A nanobody against a bacterial transporter

The starting design is a 121-residue nanobody that sits against the strands and neighbouring loops of a bacterial transporter, whose sequence here may be a single domain. All structures and binding effects below are computed, and none has been measured.

Target sequence: MSTSIRNRLPGTIEKIVSDKVVSELVVRTAAGHVTSIITTGSVDRMNLKEGDKVFAIIKATEVSIEKE

Starting nanobody: QWQLVESGGGLVQAGGSLRLSCTASGFTFSIFLMGWYRQTAGNEREWVAFISSSGATLYADSVEGRFTISRDNAKNTVYLQMNSLKPEDTAVYYCAAIDPDYERKRMYTYWGQGTPVTVSS

Predicted starting complex, target first:
């Protein structure tokens, strides 16, 4: 079980592309676009569609910092 | 002409580790979703792990916590680090390059030729 701290970004699903196994989603948020990959079974179970309001969930340990 | 070449397979004892590599040529690698599948004789290929062009990852339940997918776009290479290997992980491992066409709403998948992995008890 993971106990990592998570960031929750409200957003709207802008695009979904799928094959039978994997789906890639682009979520538009106030902080920009976030790409997610999830199983196509999950897309179907949650009935996700373009235009849906969702939260992008990001583990804090997955956020990297780059300085220009 | 495109090409995907897997390497790093072999024979390993249970509990051991292997690192698979897959090098792409003839692709714009940085925009592709990359993945690993595996296949045992008489069965369909099953997915193992995916990594998006932006570095987002997805793992099959059977390997999560043991396998790590990564990519190096400068080398056009995707990796699968396989730790805590079990006899059930014995399969031919295939690299997949997946072009997600958002305009046509479908994915196009290109396959490597496979690298065999045998995990002995």
């Amino acid at each position: 079980m993971s106990t990592s701290i998570r960031n929750r970004l409200p957003g709207t699903i802008e695009k979904i592309v799928s094959d039978k196994v994997v789906s890639e989603l682009v979520v538009r948020t106030a902080a920009g676009h976030v790409t997610s990959i999830i199983t196509t079974g999950s897309v179907d179970r949650m009935n996700l569609k373009e235009g849906d309001k969702v939260f992008a969930i990001i583990k804090a340990t997955e956020v990297s910092i780059e300085k220009e | 002409q495109w090409q995907l070449v897997e390497s790093g397979g072999g024979l390993v004892q249970a509990g051991g580790s292997l690192r698979l590599s897959c090098t792409a040529s003839g692709f714009t690698f940085s925009i592709f979703l990359m993945g690993w599948y595996r296949q045992t004789a008489g069965n369909e290929r099953e997915w193992v792990a995916f990594i998006s062009s932006s570095g987002a990852t997805l793992y099959a339940d059977s390997v999560e916590g043991r396998f790590t997918i990564s990519r190096d776009n400068a080398k056009n290479t995707v990796y699968l680090q396989m730790n805590s290997l079990k006899p059930e992980d014995t399969a031919v491992y295939y690299c997949a390059a997946i072009d997600p066409d958002y305009e046509r709403k479908r994915m196009y998948t290109y396959w490597g030729q496979g690298t065999p992995v045998t995990v002995s008890s």

Residues are numbered sequentially along each chain, not by an antibody scheme. The nanobody's Leu33 in CDR1, Trp47 in the framework, and Phe50 and Leu58 in CDR2 cover a largely nonpolar target patch of Val21, Val22, Ile37, Ile38 and Thr39. In CDR3, Tyr102 lies on target Lys15, Ile16, Val17, Glu24 and Val26 and hydrogen-bonds to Glu24. Nearby, Lys105 pairs with target Glu50, and Met107 rests by the target loop around Asp19. Every swap is made in the nanobody, and each mutant is compared with the reference, the best design so far.

What does changing leucine 58 to isoleucine in CDR2 do? Computed binding goes down. Leu58 touches target Ile37, Ile38 and Thr39, whereas Ile58 misses Thr39. Isoleucine branches closer to the backbone, which probably limits its reach along this strand.

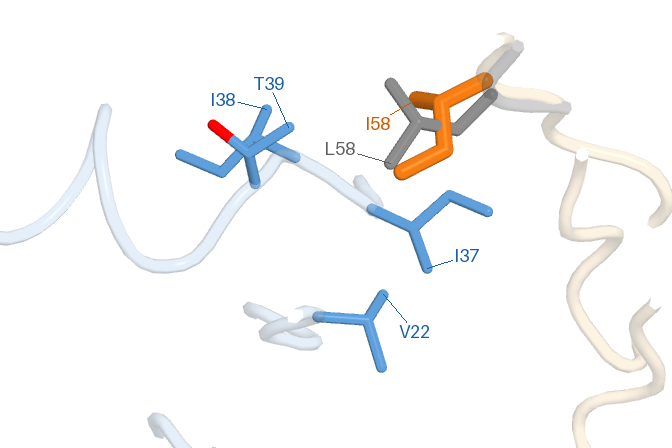
Leucine 58 to isoleucine beside target Ile37, Ile38 and Thr39, with the old side chain gray, the new one orange and target residues blue. Each close-up shows one of several predicted models, with close polar atoms joined by dashes; some don't hold up in repeat predictions, and the text doesn't count them.

What if leucine 58 to isoleucine comes with proline 100 to threonine and methionine 107 to leucine in CDR3? The predicted loss is large. In the reference, Leu58 and Met107 both lie against the target, while Pro100 only grazes it. The mutant cannot be placed reliably, so no single swap can be blamed.

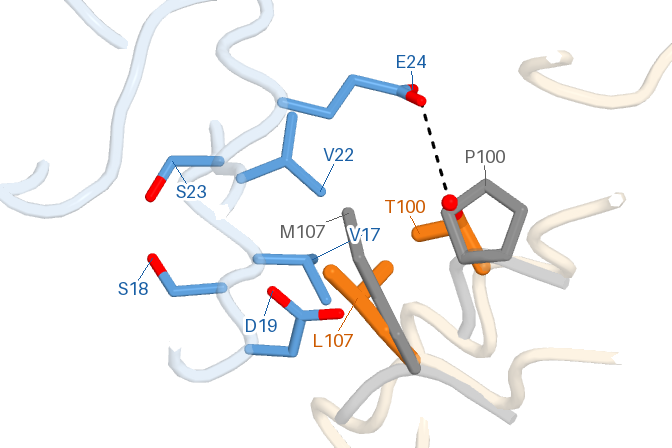
Methionine 107 to leucine and proline 100 to threonine, near target Val17, Val22 and Glu24.

How does proline 100 to valine fare on its own? It is predicted to strengthen binding and becomes the reference. Val100 settles against target Val17 and Glu24, which proline only brushed. This closer packing seems to outweigh the contact that the nanobody's Tyr102 loses with target Ile16.

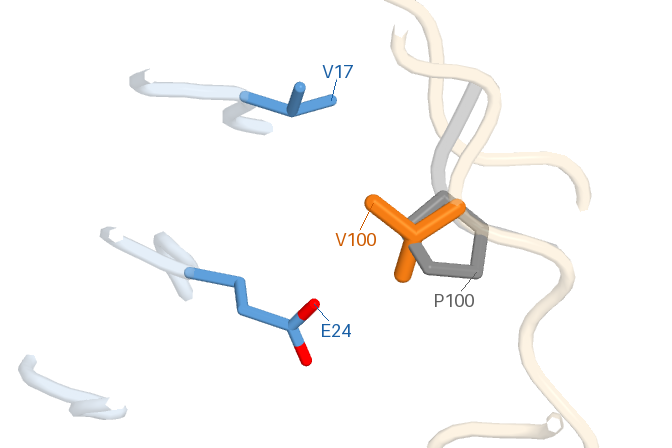
Proline 100 to valine, with target Val17 and Glu24.

What follows from phenylalanine 32 to leucine in CDR1? Computed binding goes up, and the swap is kept. Neither side chain touches the target consistently, and the nanobody's Val100 loses its packing against target Glu24, so the contacts do not explain the gain.

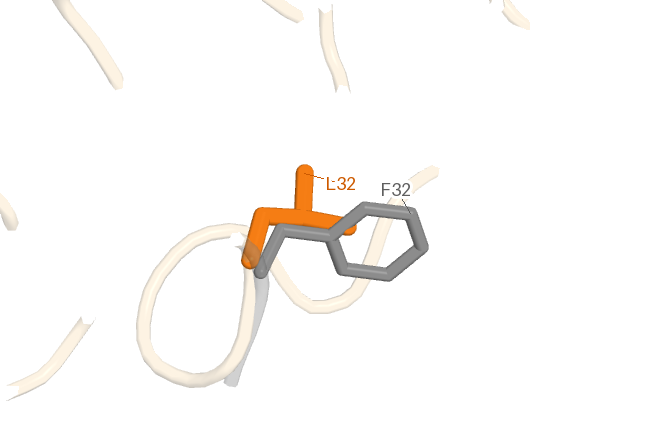
Phenylalanine 32 to leucine, with no target residue close enough to draw.

And leucine 33 to glutamine, next door? This is predicted to weaken binding greatly. Leu33 rests on target Ile37 in the reference, but the mutant has no dependable placement. A polar amide may be costly to bury against this nonpolar patch.

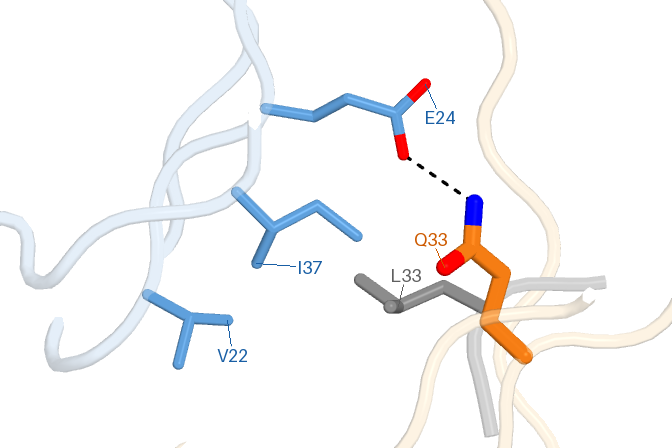
Leucine 33 to glutamine, with target Val22, Glu24 and Ile37.

What comes of combining leucine 33 to methionine, serine 54 to valine and tyrosine 108 to lysine, one in each CDR? The result is a predicted gain, and all three enter the reference. Met33 lies on target Val22 and Glu24 instead of Ile37, and Val54 presses on target Thr35, which serine hardly reached. Position 108 has no stable contact before or after, and the nanobody's Ser52 eases off target Ile37. The new packing is a plausible cause, though the credit cannot be divided.

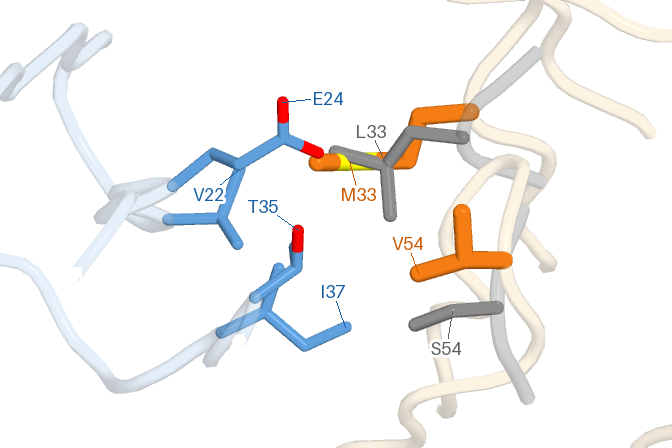
Leucine 33 to methionine and serine 54 to valine, with target Val22, Glu24, Thr35 and Ile37.

What about isoleucine 51 to leucine and serine 52 to isoleucine in CDR2, plus aspartate 101 to phenylalanine in CDR3? Computed binding goes down sharply. The original residues only skim the target, Ile51 at Ile37, Ser52 at Glu24, Thr35 and Ile37, and Asp101 at Val17. Extra bulk might crowd the interface, but the mutant's placement is too uncertain to tell.

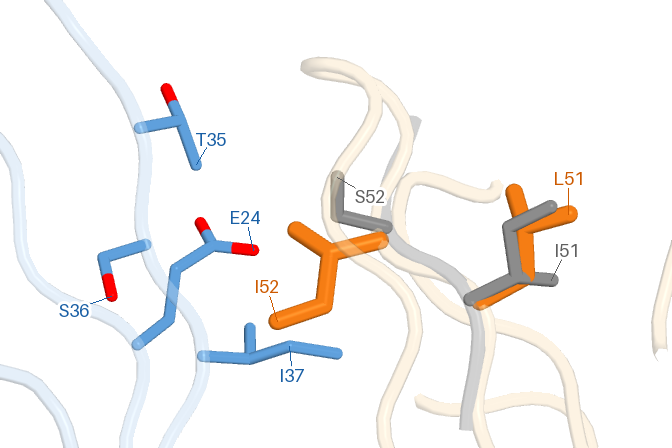
Serine 52 to isoleucine and isoleucine 51 to leucine, laid onto the earlier design's pose near target Glu24, Thr35 and Ile37.

How does lysine 105 to phenylalanine in CDR3 compare? It brings a large predicted loss. Lys105 forms a salt bridge with target Glu50, which an uncharged ring cannot do. That may be why the mutant finds no convincing position.

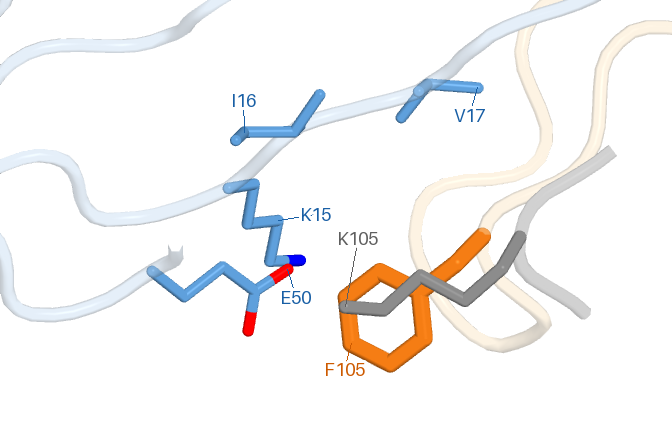
Lysine 105 to phenylalanine, with target Lys15, Ile16, Val17 and Glu50.

What happens with methionine 33 to leucine and valine 54 to serine, both reversions, alongside alanine 56 to serine in CDR2? Together they are predicted to weaken binding. Leu33 trades target Val22 and Glu24 for Ile37, and Ser54 all but lets go of target Thr35. Ser56, like alanine, only grazes target Thr35 and Ile37, while the nanobody's Ser52 regains its packing on Ile37. This suggests that Met33, Val54 or both are useful, although the third swap clouds the comparison.

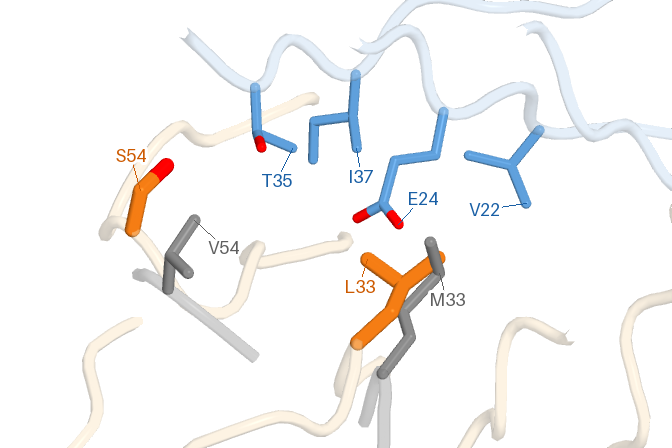
Methionine 33 to leucine and valine 54 to serine, with target Val22, Glu24, Thr35 and Ile37.

What is the effect of arginine 106 to tyrosine in CDR3? Computed binding stays about level, and the reference keeps arginine. Both side chains merely brush target Val17, so their different chemistry probably matters little here.

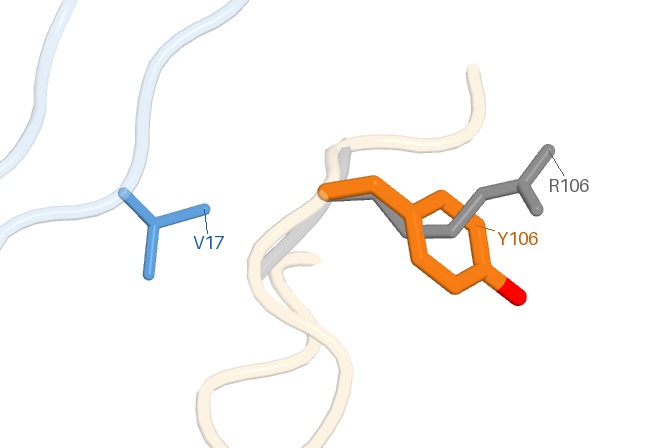
Arginine 106 to tyrosine, beside target Val17.

How do serine 52 to histidine, arginine 106 to isoleucine and methionine 107 to asparagine fare together? The predicted loss is large, and the mutant has no reliable placement. Ser52 and Arg106 make only glancing contact in the reference, whereas Met107 spreads over target Val17, Ser18, Asp19, Val22 and Ser23. Short, polar asparagine is a natural suspect, but this mutant does not isolate it.

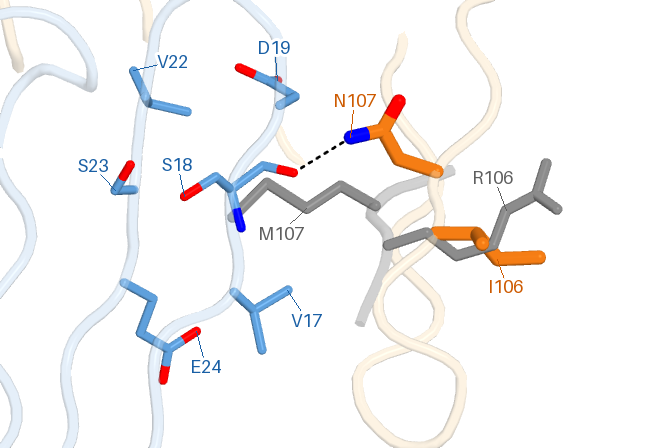
Methionine 107 to asparagine and arginine 106 to isoleucine, near target Val17, Asp19 and Val22.

What does valine 54 to leucine do in CDR2? Computed binding goes down. Val54 sits against target Thr35, while Leu54, though longer, scarcely touches it. Since serine also makes little contact, the site appears to suit a compact nonpolar shape.

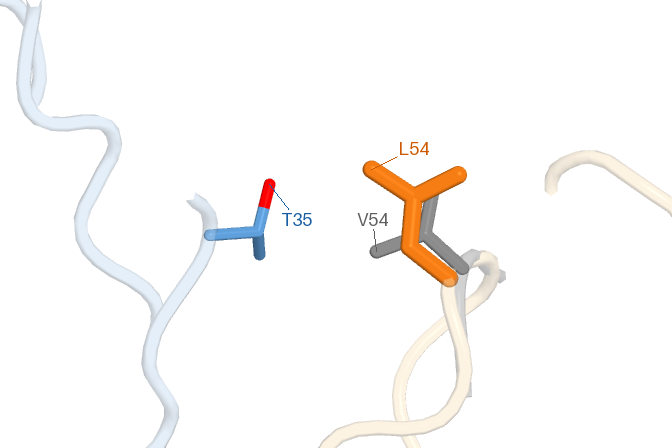
Valine 54 to leucine, beside target Thr35.

What about methionine 107 to leucine by itself? It is predicted to weaken binding severely. Met107 spans target Val17 to Asp19 as well as Val22 and Ser23, but with leucine the complex cannot be modelled with confidence. Both are hydrophobic, so methionine's flexible, unbranched shape is probably what fits.

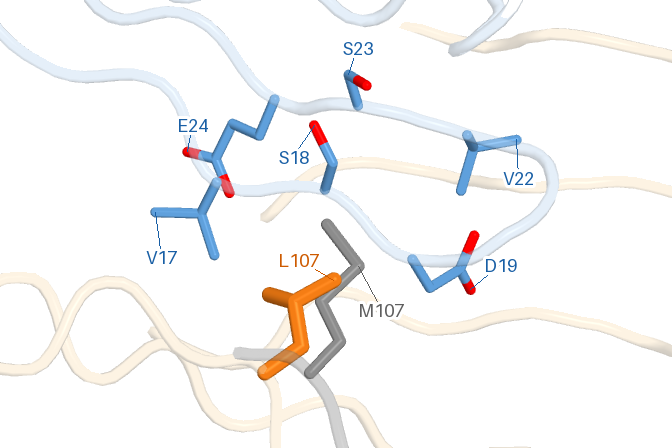
Methionine 107 to leucine, with target Val17, Ser18, Asp19, Val22 and Ser23.

Where does leucine 58 to valine lead? It leads to a predicted loss. Val58 keeps target Ile37 but gives up Ile38 and Thr39. The nanobody's Met33 and Ser52 gain contact with Ile37, apparently without making up for the shorter side chain.

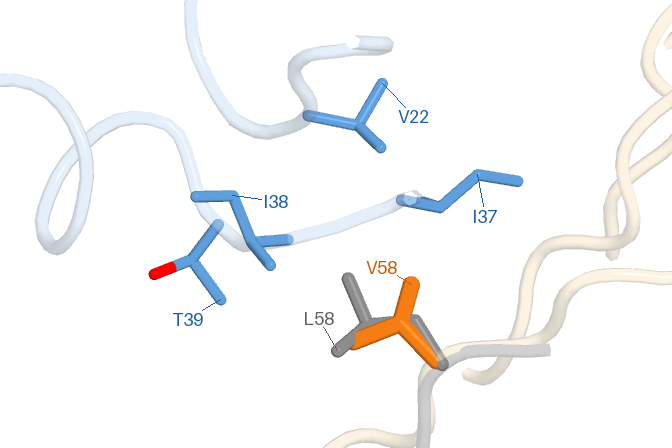
Leucine 58 to valine, with target Ile37, Ile38 and Thr39.

How does methionine 107 to serine turn out? Computed binding goes down steeply, and no trustworthy arrangement emerges. Small, polar serine presumably cannot cover the surface around target Val17 and Val22 that methionine occupies.

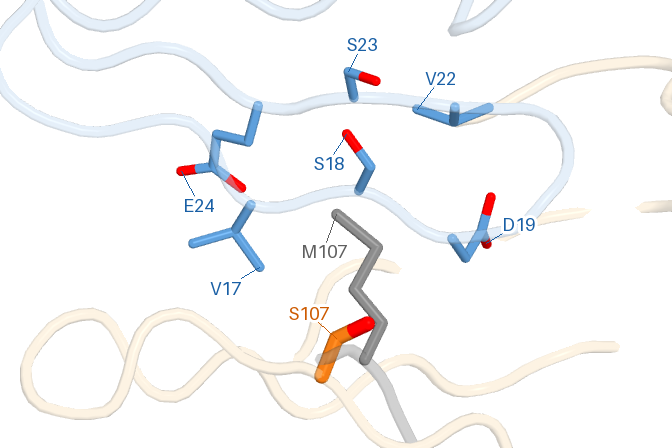
Methionine 107 to serine, with target Val17, Ser18, Asp19, Val22 and Ser23.

What results from leucine 58 to threonine? There is a large predicted loss. Thr58 holds target Ile37 but not Ile38 or Thr39, while the nanobody's Met33, Phe50 and Ser52 pick up Ile37. Threonine resembles valine in shape and contacts, so its steeper loss may reflect a hydroxyl set against a nonpolar surface.

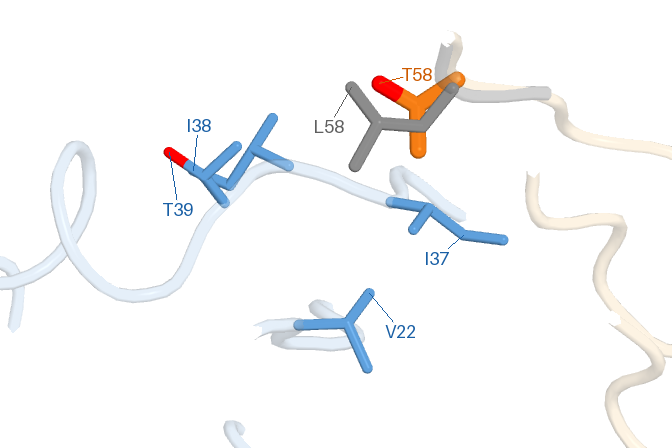
Leucine 58 to threonine, with target Ile37, Ile38 and Thr39.

The best design overall carries phenylalanine 32 to leucine, leucine 33 to methionine, serine 54 to valine, proline 100 to valine and tyrosine 108 to lysine. Its predicted binding is far stronger than the starting design's, and its interface is modelled with moderate confidence.

Final nanobody: QWQLVESGGGLVQAGGSLRLSCTASGFTFSILMMGWYRQTAGNEREWVAFISSVGATLYADSVEGRFTISRDNAKNTVYLQMNSLKPEDTAVYYCAAIDVDYERKRMKTYWGQGTPVTVSS

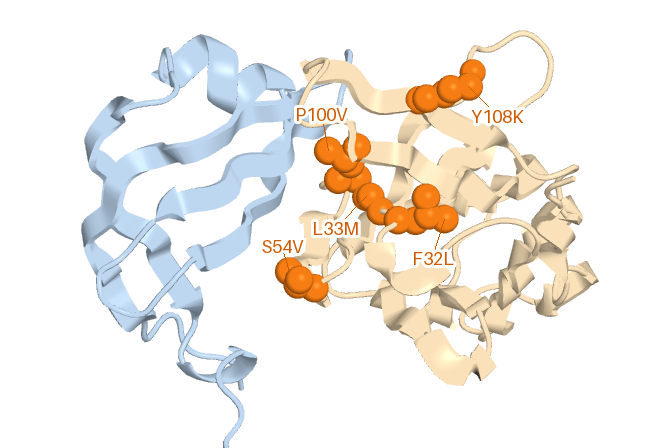
The whole final complex, with the target pale blue, the nanobody pale orange and the side chains that differ from the start as orange spheres.

Against this target, the predictions favor nonpolar side chains of particular shapes. They call for flexible Met107 across target Val17 to Asp19, Val22 and Ser23, Leu58 along target Ile37 to Thr39, compact Val54 on target Thr35, and Val100 on target Val17. They also favor positively charged Lys105 opposite target Glu50, and Leu32 for reasons the contacts leave open. Met33 fits on target Val22 and Glu24, though its benefit is never isolated. The binder's aromatic Trp47, Phe50 and Tyr102, the last hydrogen-bonded to target Glu24, complete the interface but are never varied.

The same predictions argue against side chains that branch next to the backbone at binder position 58, leucine at 54 or 107, phenylalanine in place of the charge at 105, and polar replacements at 33, 58 or 107.